# Fitting a minibinder to Yersinia SseE

A lone tryptophan sits on a strand of the target, Yersinia pathogenicity island 2 effector protein SseE, in a site where strands and loops mix hydrophobic and charged side chains.

Target sequence: MKFNSQHIEQYLLSKGCVIQSAFFENSTIKLGSEFLFDEYRVIYRIEQRELIICSLEISTEKNTPGNFLALFNFLHKLGKEIADILIVRMLVIDNIANQPLRLMRSRLIRVLIAKGAFSKNIDGNDWLLFDVSTGK

Starting minibinder, 78 residues: EKALGPLLKSKIYDKVIKVFEKNFPPKDAKEFKKFLDRFILDGDDSKTYESFQQLINVFAAKKDSPIAIALIEFKKSL

Folding the sequences together gives this model.
Amino acid sequence: MKFNSQHIEQYLLSKGCVIQSAFFENSTIKLGSEFLFDEYRVIYRIEQRELIICSLEISTEKNTPGNFLALFNFLHKLGKEIADILIVRMLVIDNIANQPLRLMRSRLIRVLIAKGAFSKNIDGNDWLLFDVSTGK
Amino acid sequence: EKALGPLLKSKIYDKVIKVFEKNFPPKDAKEFKKFLDRFILDGDDSKTYESFQQLINVFAAKKDSPIAIALIEFKKSL
């Protein structure tokens, strides 16, 4: 177990989050660690000083911009508070069939870019990155 | 495209199964094959689709993942 994982787990616990391992179906193939934040089920990994948000599952039929911005602010602060993390990296969800959610996603991405995020294509997938290395 | 022949689809299916057999214990590769067969039959089910996409996303977080490449190639073949 890496020290980065322990610091993140301690931070999440201090915020009242329950952390579990996430596995693919009935296998031992580990997807990552997961926690709940509002209506979101968040699956994350830590790789080479990056906090990587691999999945965001919505537990309700409706998602609002305010709820997503709250999740982003939480993840961003988590990345800033953990000294070993330099980048917070989120996968941009691309399989949204619901048109209102798809339109809302575009607005949210523009807001995040205005807050300093940038997009990057990594191995055929678009990721949204936020540099949290300042002061570290 | 959607018009890929059955032989090409069978070869792409076999390739992704072999990638999993190479990279995971036999029990886990068997569970993946069960899932993949369900995905072929019922890929329009939102939970099944989400599970497949989550698997891609996890391995795509790793640079140059042969697992992610094989999963993406299979998804495109359908």
């Amino acid at each position: 177990m890496k020290f980065n994982s322990q610091h993140i787990e301690q931070y999440l616990l201090s915020k009242g989050c329950v952390i579990q391992s996430a596995f693919f179906e009935n296998s031992t193939i580990k997807l990552g660690s997961e926690f709940l934040f509002d209506e979101y089920r968040v699956i994350y990994r830590i790789e080479q000083r990056e906090l990587i948000i691999c999945s965001l599952e919505i537990s309700t039929e409706k998602n609002t911009p305010g709820n997503f911005l709250a999740l982003f602010n939480f993840l961003h602060k988590l990345g800033k508070e953990i000294a070993d993390i330099l980048i917070v990296r989120m996968l941009v969800i691309d399989n949204i069939a619901n048109q209102p959610l798809r339109l809302m996603r575009s607005r949210l991405i523009r807001v995040l870019i205005a807050k300093g995020a940038f997009s990057k294509n990594i191995d055929g997938n678009d990721w949204l990155l936020f540099d949290v290395s300042t002061g570290k | 495209e959607k018009a890929l022949g059955p032989l090409l689809k069978s070869k792409i299916y076999d390739k992704v199964i072999k990638v999993f057999e190479k990279n995971f214990p036999p029990k886990d590769a068997k569970e993946f094959k069960k899932f993949l067969d369900r995905f072929i039959l019922d890929g329009d089910d939102s939970k099944t689709y989400e599970s497949f996409q989550q698997l891609i996303n996890v391995f795509a977080a790793k640079k140059d993942s042969p697992i992610a490449i094989a999963l993406i190639e299979f998804k495109k073949s359908l």

Every structure and binding effect described here is a computational prediction, not a measurement.

Initially, binder helix 2 lies against the target loop spanning F24 to I29, while helix 3 crosses the strands. Substitutions are always in the binder, and target residues are labelled as such. Each trial modifies the working design, the best so far, and is compared with it. Only improvements are carried forward.

## 1. F24->H + F32->L + A60->G

Does this variant gain or lose affinity?

Prediction: It loses a great deal.

Beforehand, loop residue F24 rests on target I29, F32 in helix 2 meets target F24, and A60 in helix 3 grazes target N125 and the tryptophan, W127. The variant cannot be placed reliably on the target, so contacts cannot identify a culprit.

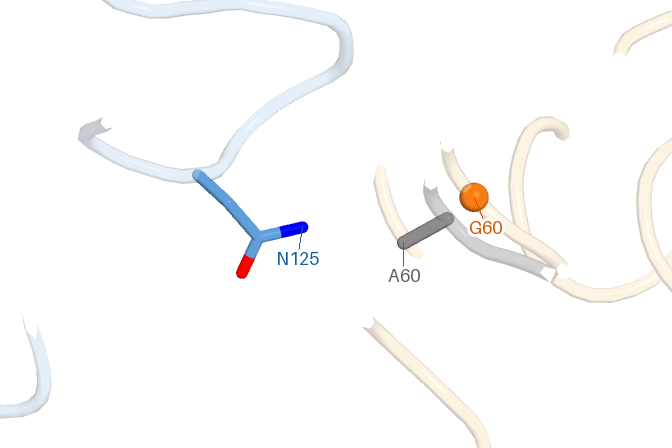
A60->G near target N125, with the old side chain gray, the new one orange and target residues blue. Each close-up shows one of several predicted models, with close polar atoms joined by dashes; the discussion ignores those that don't recur across predictions.

## 2. A61->L + K76->A

Does this pair raise binding?

Prediction: It does, and both substitutions are kept.

In helix 3, A61 touches only target I52, whereas leucine also reaches target W127. Position 76 in helix 4 makes no lasting contact either way. Fuller hydrophobic packing is the likely benefit, although K62 also stops sitting near the like charge of target R45.

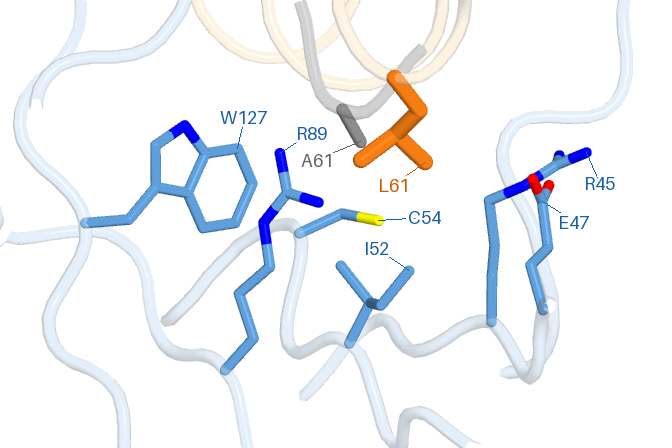
A61->L beside target I52 and W127.

## 3. E50->G + N57->T

Is this variant affinity-enhancing, affinity-reducing or neutral?

Prediction: Strongly affinity-enhancing, and it becomes the working design.

Both positions lie in helix 3. Glycine removes a negative charge near target E57, probably relieving repulsion. Threonine gives up asparagine's backbone hydrogen bond to target C54 and contact with target L91, nestling against target C54 and W127 instead. Y49, F52 and Q53 also gain contacts, and neither substitution can take sole credit.

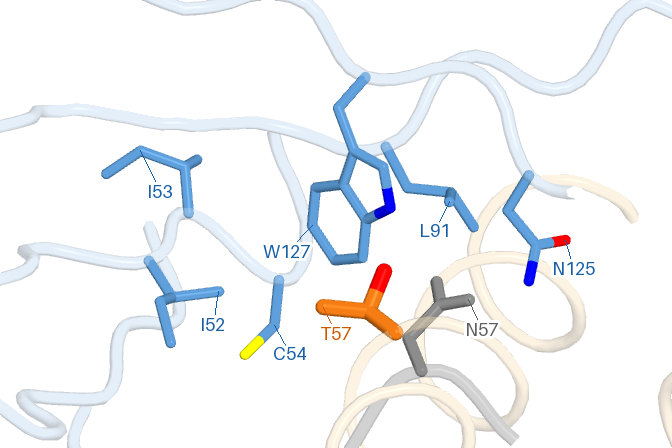
N57->T among target C54, L91 and W127.

## 4. D44->L + Y49->V + K63->G

What do these substitutions do to affinity?

Prediction: They lower it.

In the binder's loops, L44 trades a backbone hydrogen bond with target N98 for contact with target I96, and G63 loses the salt bridge to target D123. In helix 3, valine retains target I96 but lacks tyrosine's reach to target L101 and A97. Any of these losses may contribute.

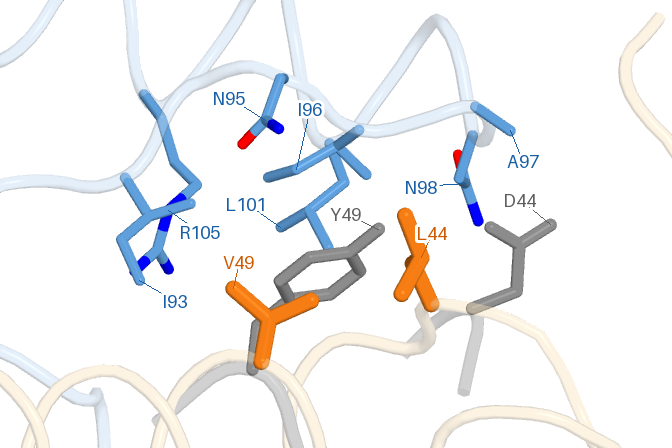
Y49->V and D44->L around target I96, N98 and L101.

## 5. F35->T + K47->W + Y49->F

Is affinity gained or lost here?

Prediction: Lost, by a wide margin.

Threonine in helix 2 keeps contact with target F24 but loses target E25. F49 leaves tyrosine's partners and only brushes target R105, while position 47 in helix 3 has no steady partner before or after. Thinner packing on both helices plausibly explains the drop.

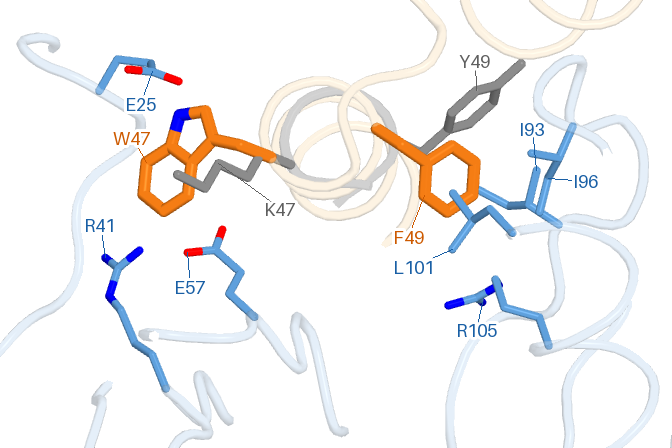
Y49->F and K47->W with target I96, L101 and R105.

## 6. D28->E + L61->Q

Does binding rise with this pair?

Prediction: It doesn't; it falls.

Glutamate in helix 2 preserves aspartate's contacts, including hydrogen bonds to target T28. Glutamine keeps target W127 but loses target I52, and the K63 salt bridge disappears. A polar amide probably suits this hydrophobic patch less well than leucine.

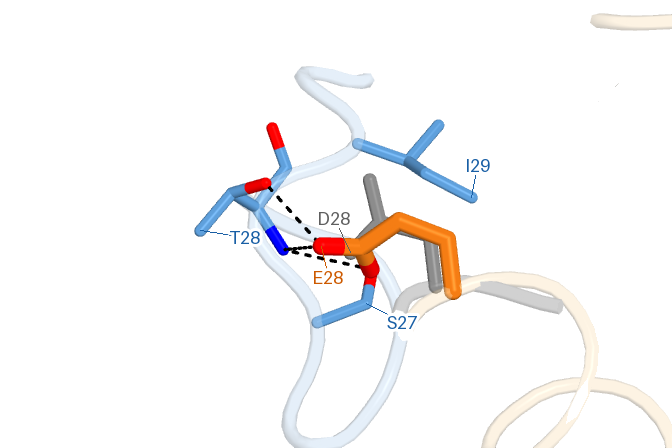
D28->E against target S27, T28 and I29.

## 7. A60->V + K62->E

How would you classify this variant's effect on affinity?

Prediction: Neutral, so the working design stays.

Valine settles against target L91, N125 and W127, where alanine only skims the surface. Loop position 62 remains without a steady partner. Losses elsewhere, including the K63 salt bridge and F52's contact with target I93, may offset the added packing.

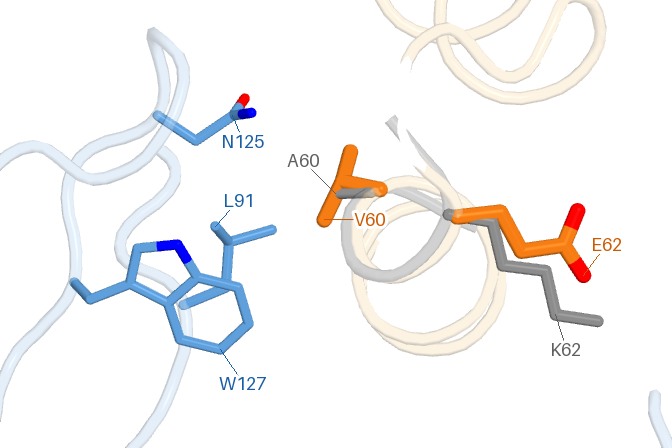
A60->V and K62->E with target L91, N125 and W127.

## 8. Y49->L + G50->A

What does this pair do to affinity?

Prediction: It leaves it about unchanged, and neither substitution is kept.

Leucine holds on to target I96 but gives up target L101 and the hydrogen bond to target A97. Alanine, like glycine, hardly meets the target. The result suggests that tyrosine's hydrogen bond is dispensable here.

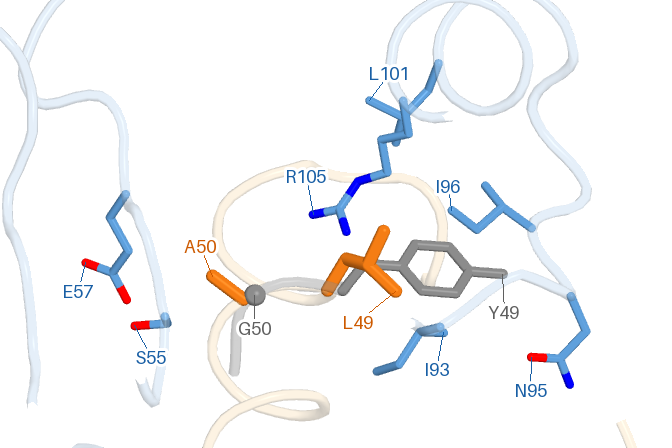
Y49->L and G50->A near target S55, E57, I96 and L101.

## 9. Q53->E + K63->D

Does this variant lose or gain affinity against the working design?

Prediction: It loses affinity.

Q53 in helix 3 hydrogen-bonds to target R105 and the backbone of target L91. Glutamate forms a salt bridge with that arginine but, lacking an amide donor, drops the backbone bond. D63 abandons target D123, as expected of like charges. The new salt bridge apparently cannot cover these losses.

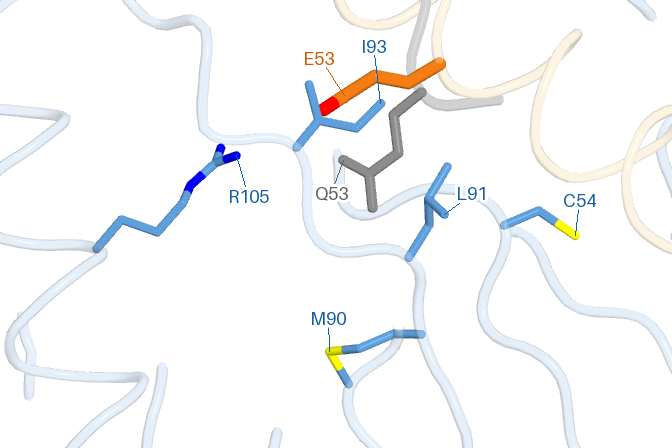
Q53->E among target L91, I93 and R105.

## 10. S46->M + Q54->R

Do these substitutions strengthen binding?

Prediction: They don't; they weaken it.

In helix 3, position 46 stays marginal. R54 keeps a hydrogen bond to target S55 and pairs with the charge of target E57, but loses glutamine's packing against target L31 and I43. D44 and Y49 lose contacts too, suggesting that the longer arginine fits poorly.

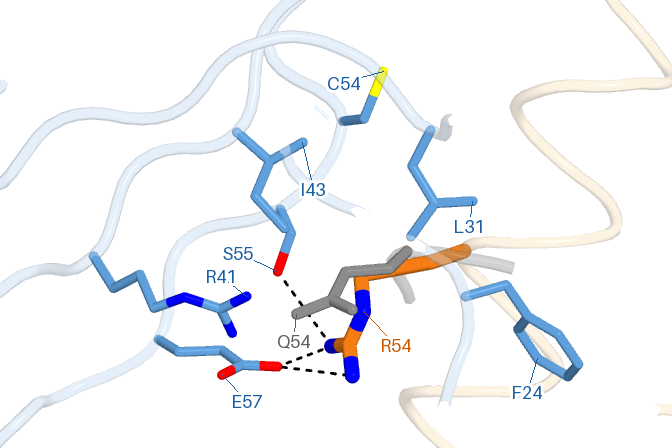
Q54->R among target L31, I43, S55 and E57.

## 11. S51->D + K75->M

Is this pair enhancing, reducing or neutral for affinity?

Prediction: Affinity-reducing.

S51 in helix 3 hydrogen-bonds to target E25. Aspartate replaces that bond with two neighboring negative charges, a likely penalty. Position 75 in helix 4 only grazes the target with either side chain.

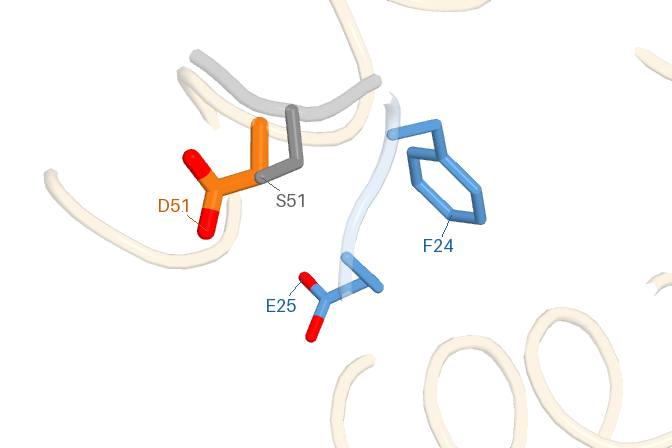
S51->D beside target F24 and E25.

## 12. T57->F + K63->R

What happens to affinity with this pair?

Prediction: It falls sharply.

Phenylalanine touches target C54 and W127 as threonine does, but the binder shifts and D44 and Y49 lose contacts. R63 does not maintain the salt bridge to target D123. The ring may be too bulky to let helix 3 sit as before.

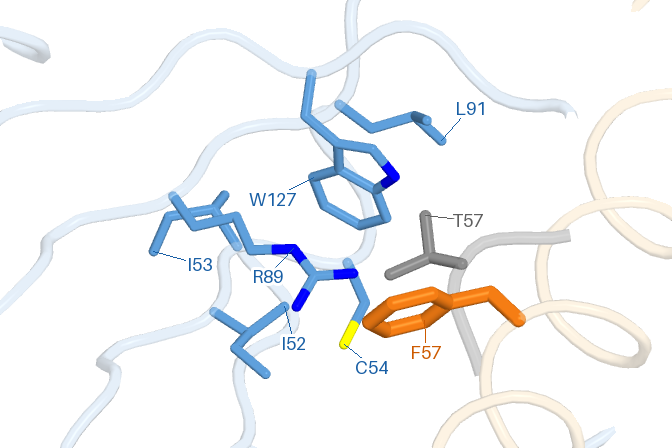
T57->F near target C54 and W127.

## 13. S51->Y + K63->H

Would you expect a gain or a loss of affinity?

Prediction: A large loss.

Tyrosine forfeits serine's hydrogen bond to target E25 and makes only glancing contacts. Histidine still meets target D123, through a hydrogen bond instead of a salt bridge. Both substitutions plausibly weaken the hold on the target's acidic residues.

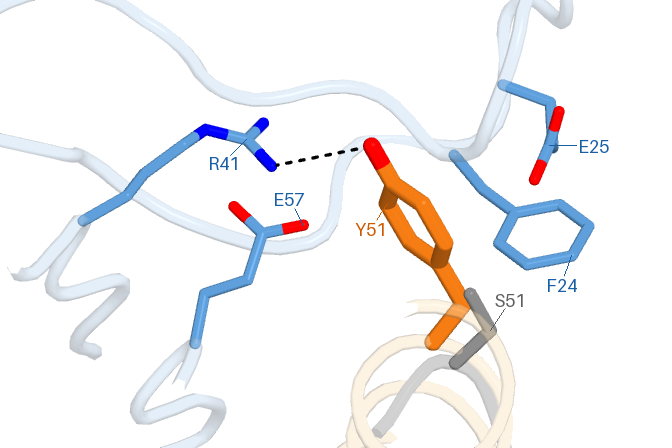
S51->Y near target F24, E25 and E57.

## 14. Y49->L + K63->R

Does this combination raise binding?

Prediction: It doesn't; it lowers it.

This time leucine retains target L101 while losing target I96 and A97, and F52 slips off target I93. Arginine preserves the salt bridge to target D123. Since Y49->L is tolerated in trial 8, suspicion falls on arginine or the combination, though arginine's contacts show no reason.

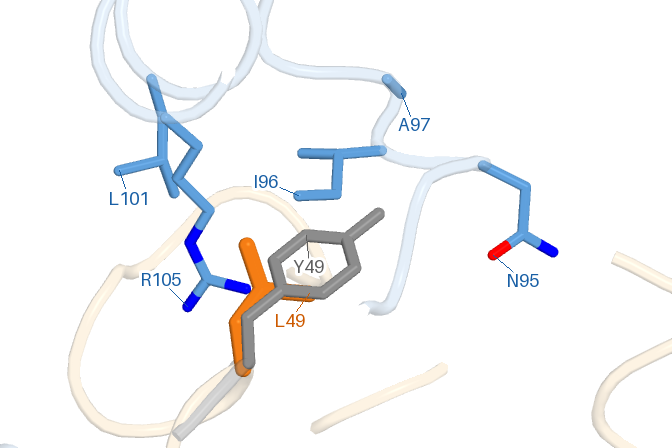
Y49->L with target I96, A97 and L101.

## 15. F20->I + K27->L + F52->N

Is this variant affinity-enhancing, affinity-reducing or neutral?

Prediction: Strongly affinity-reducing.

In the working design, F52 in helix 3 lies against target I93, while F20 in helix 1 and K27 in helix 2 brush target I29 and N26, respectively. No dependable bound arrangement emerges for the variant. Removing two aromatic rings might damage the binder's fold as well as its interface.

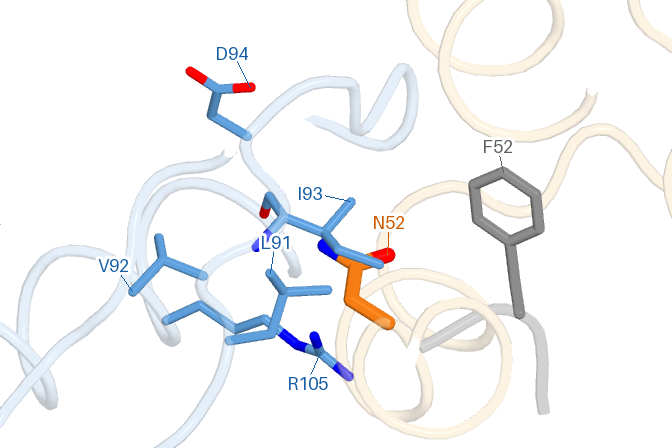
F52->N near target L91 and I93, with the variant overlaid on the earlier design's pose.

## 16. E31->W + R38->K + Y49->L

What do these substitutions do to affinity?

Prediction: They lower it greatly.

In helix 2, tryptophan keeps target N26 but loses glutamate's contact with target S27. K38, though still positive, loses the salt bridge to target E25, perhaps through shorter reach. L49 lacks tyrosine's hydrogen bond but contacts target I96, L101 and R105, making helix 2 the likelier problem.

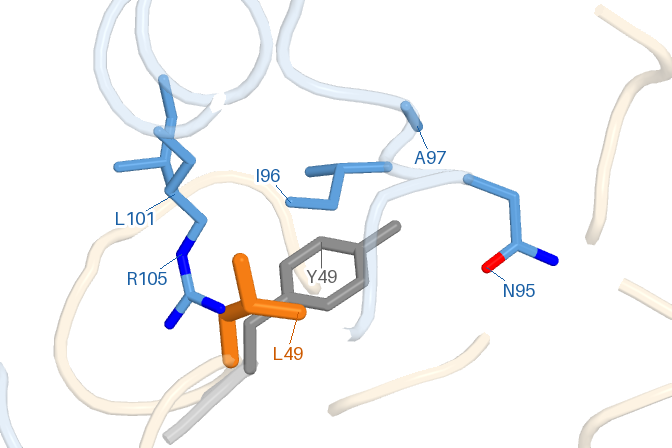
Y49->L among target I96, L101 and R105.

## 17. S46->D + L55->Y

Does affinity go up or down with this pair?

Prediction: Far down.

Both helix 3 positions add contacts: D46 with target L101, and Y55 with target I29 alongside the existing target F24. However, Y49 and S51 lose hydrogen bonds, and F52 leaves target I93. The larger tyrosine may unsettle its neighbors, though the new charge could also matter.

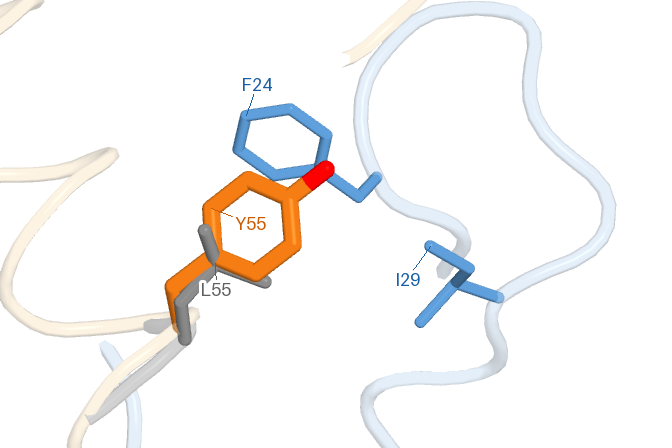
L55->Y against target F24 and I29.

## 18. V19->A + Q54->R

Does this pair improve binding?

Prediction: It doesn't; binding drops steeply.

R54 again exchanges packing against target L31 and I43 for a salt bridge with target E57, and now the binder moves. Position 19 in helix 1 has no steady target contact, so any cost from alanine is presumably indirect.

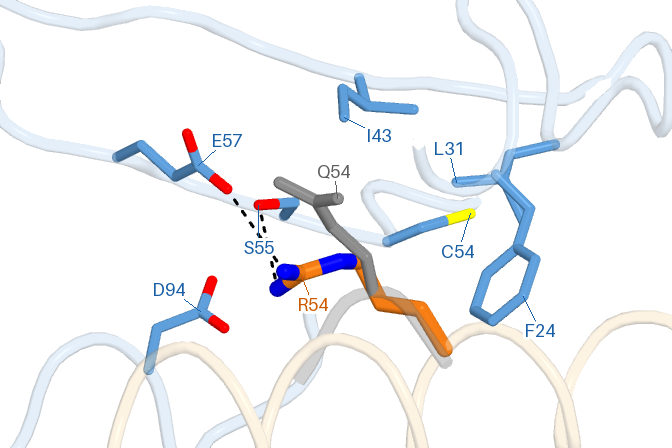
Q54->R with target L31, I43, S55 and E57.

## 19. F32->L + S65->T + I72->K

How would you classify this variant's effect on affinity?

Prediction: Affinity-enhancing, and all three substitutions are kept.

F32 by now only skims target F24, whereas leucine fits against target F24 and I29. In helix 4, I72 grazes target N125, but lysine hydrogen-bonds to the backbone of target D123 and touches target G124. Loop position 65 stays uninvolved. Both new sets of contacts may help, and F32->L, also present in trial 1, is evidently acceptable in this setting.

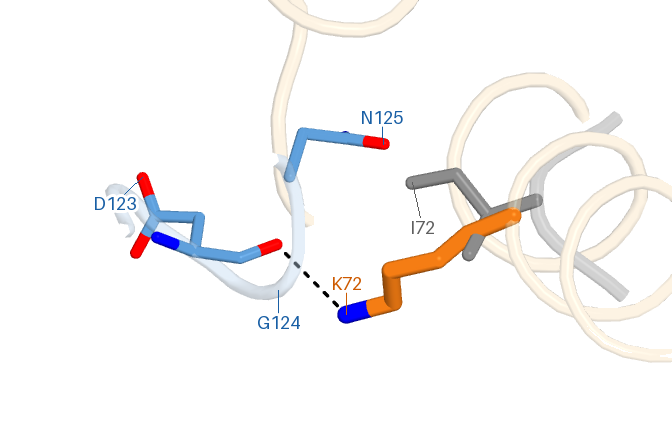
I72->K beside target D123, G124 and N125.

## What the target favors

The best design comes from trial 19 and is predicted to bind far better than the start. It carries F32->L + E50->G + N57->T + A61->L + S65->T + I72->K + K76->A.

Final sequence: EKALGPLLKSKIYDKVIKVFEKNFPPKDAKELKKFLDRFILDGDDSKTYGSFQQLITVFALKKDTPIAIALKEFKASL

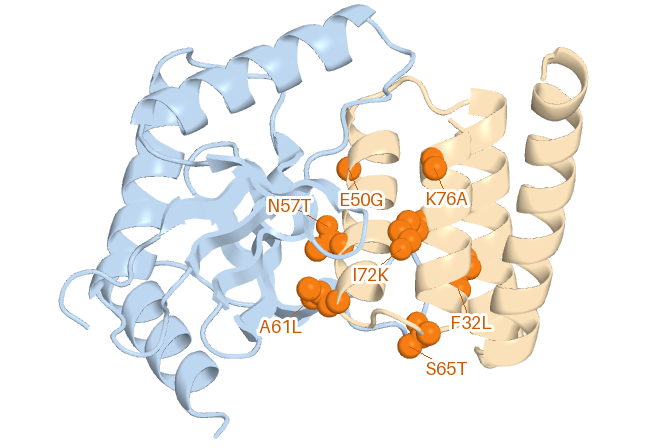
The final complex, with the target pale blue, the binder pale orange and side chains that differ from the start as orange spheres.

Because substitutions come in groups, preferences at single positions are inferences. The predictions favor a closely fitted helix 3, with compact T57 and hydrophobic L61 against target W127, F52 against target I93, and L55 against target F24. Position 49 suits tyrosine and sometimes tolerates leucine. Neutral polar side chains at S51, Q53 and Q54 supply hydrogen bonds.

On the flanks, they favor L32 and F35 against target F24, an acid at 28 bonding to target T28, arginine at 38 for target E25, and lysines at 63 and 72 beside target D123.

They disfavor acids at 50, 51 and 63, which face acidic target residues, along with bulky rings at 51, 55 and 57 and polar replacements at 35, 52 and 61. They also disfavor new salt bridges at 53 or 54 that cost existing packing or backbone hydrogen bonds.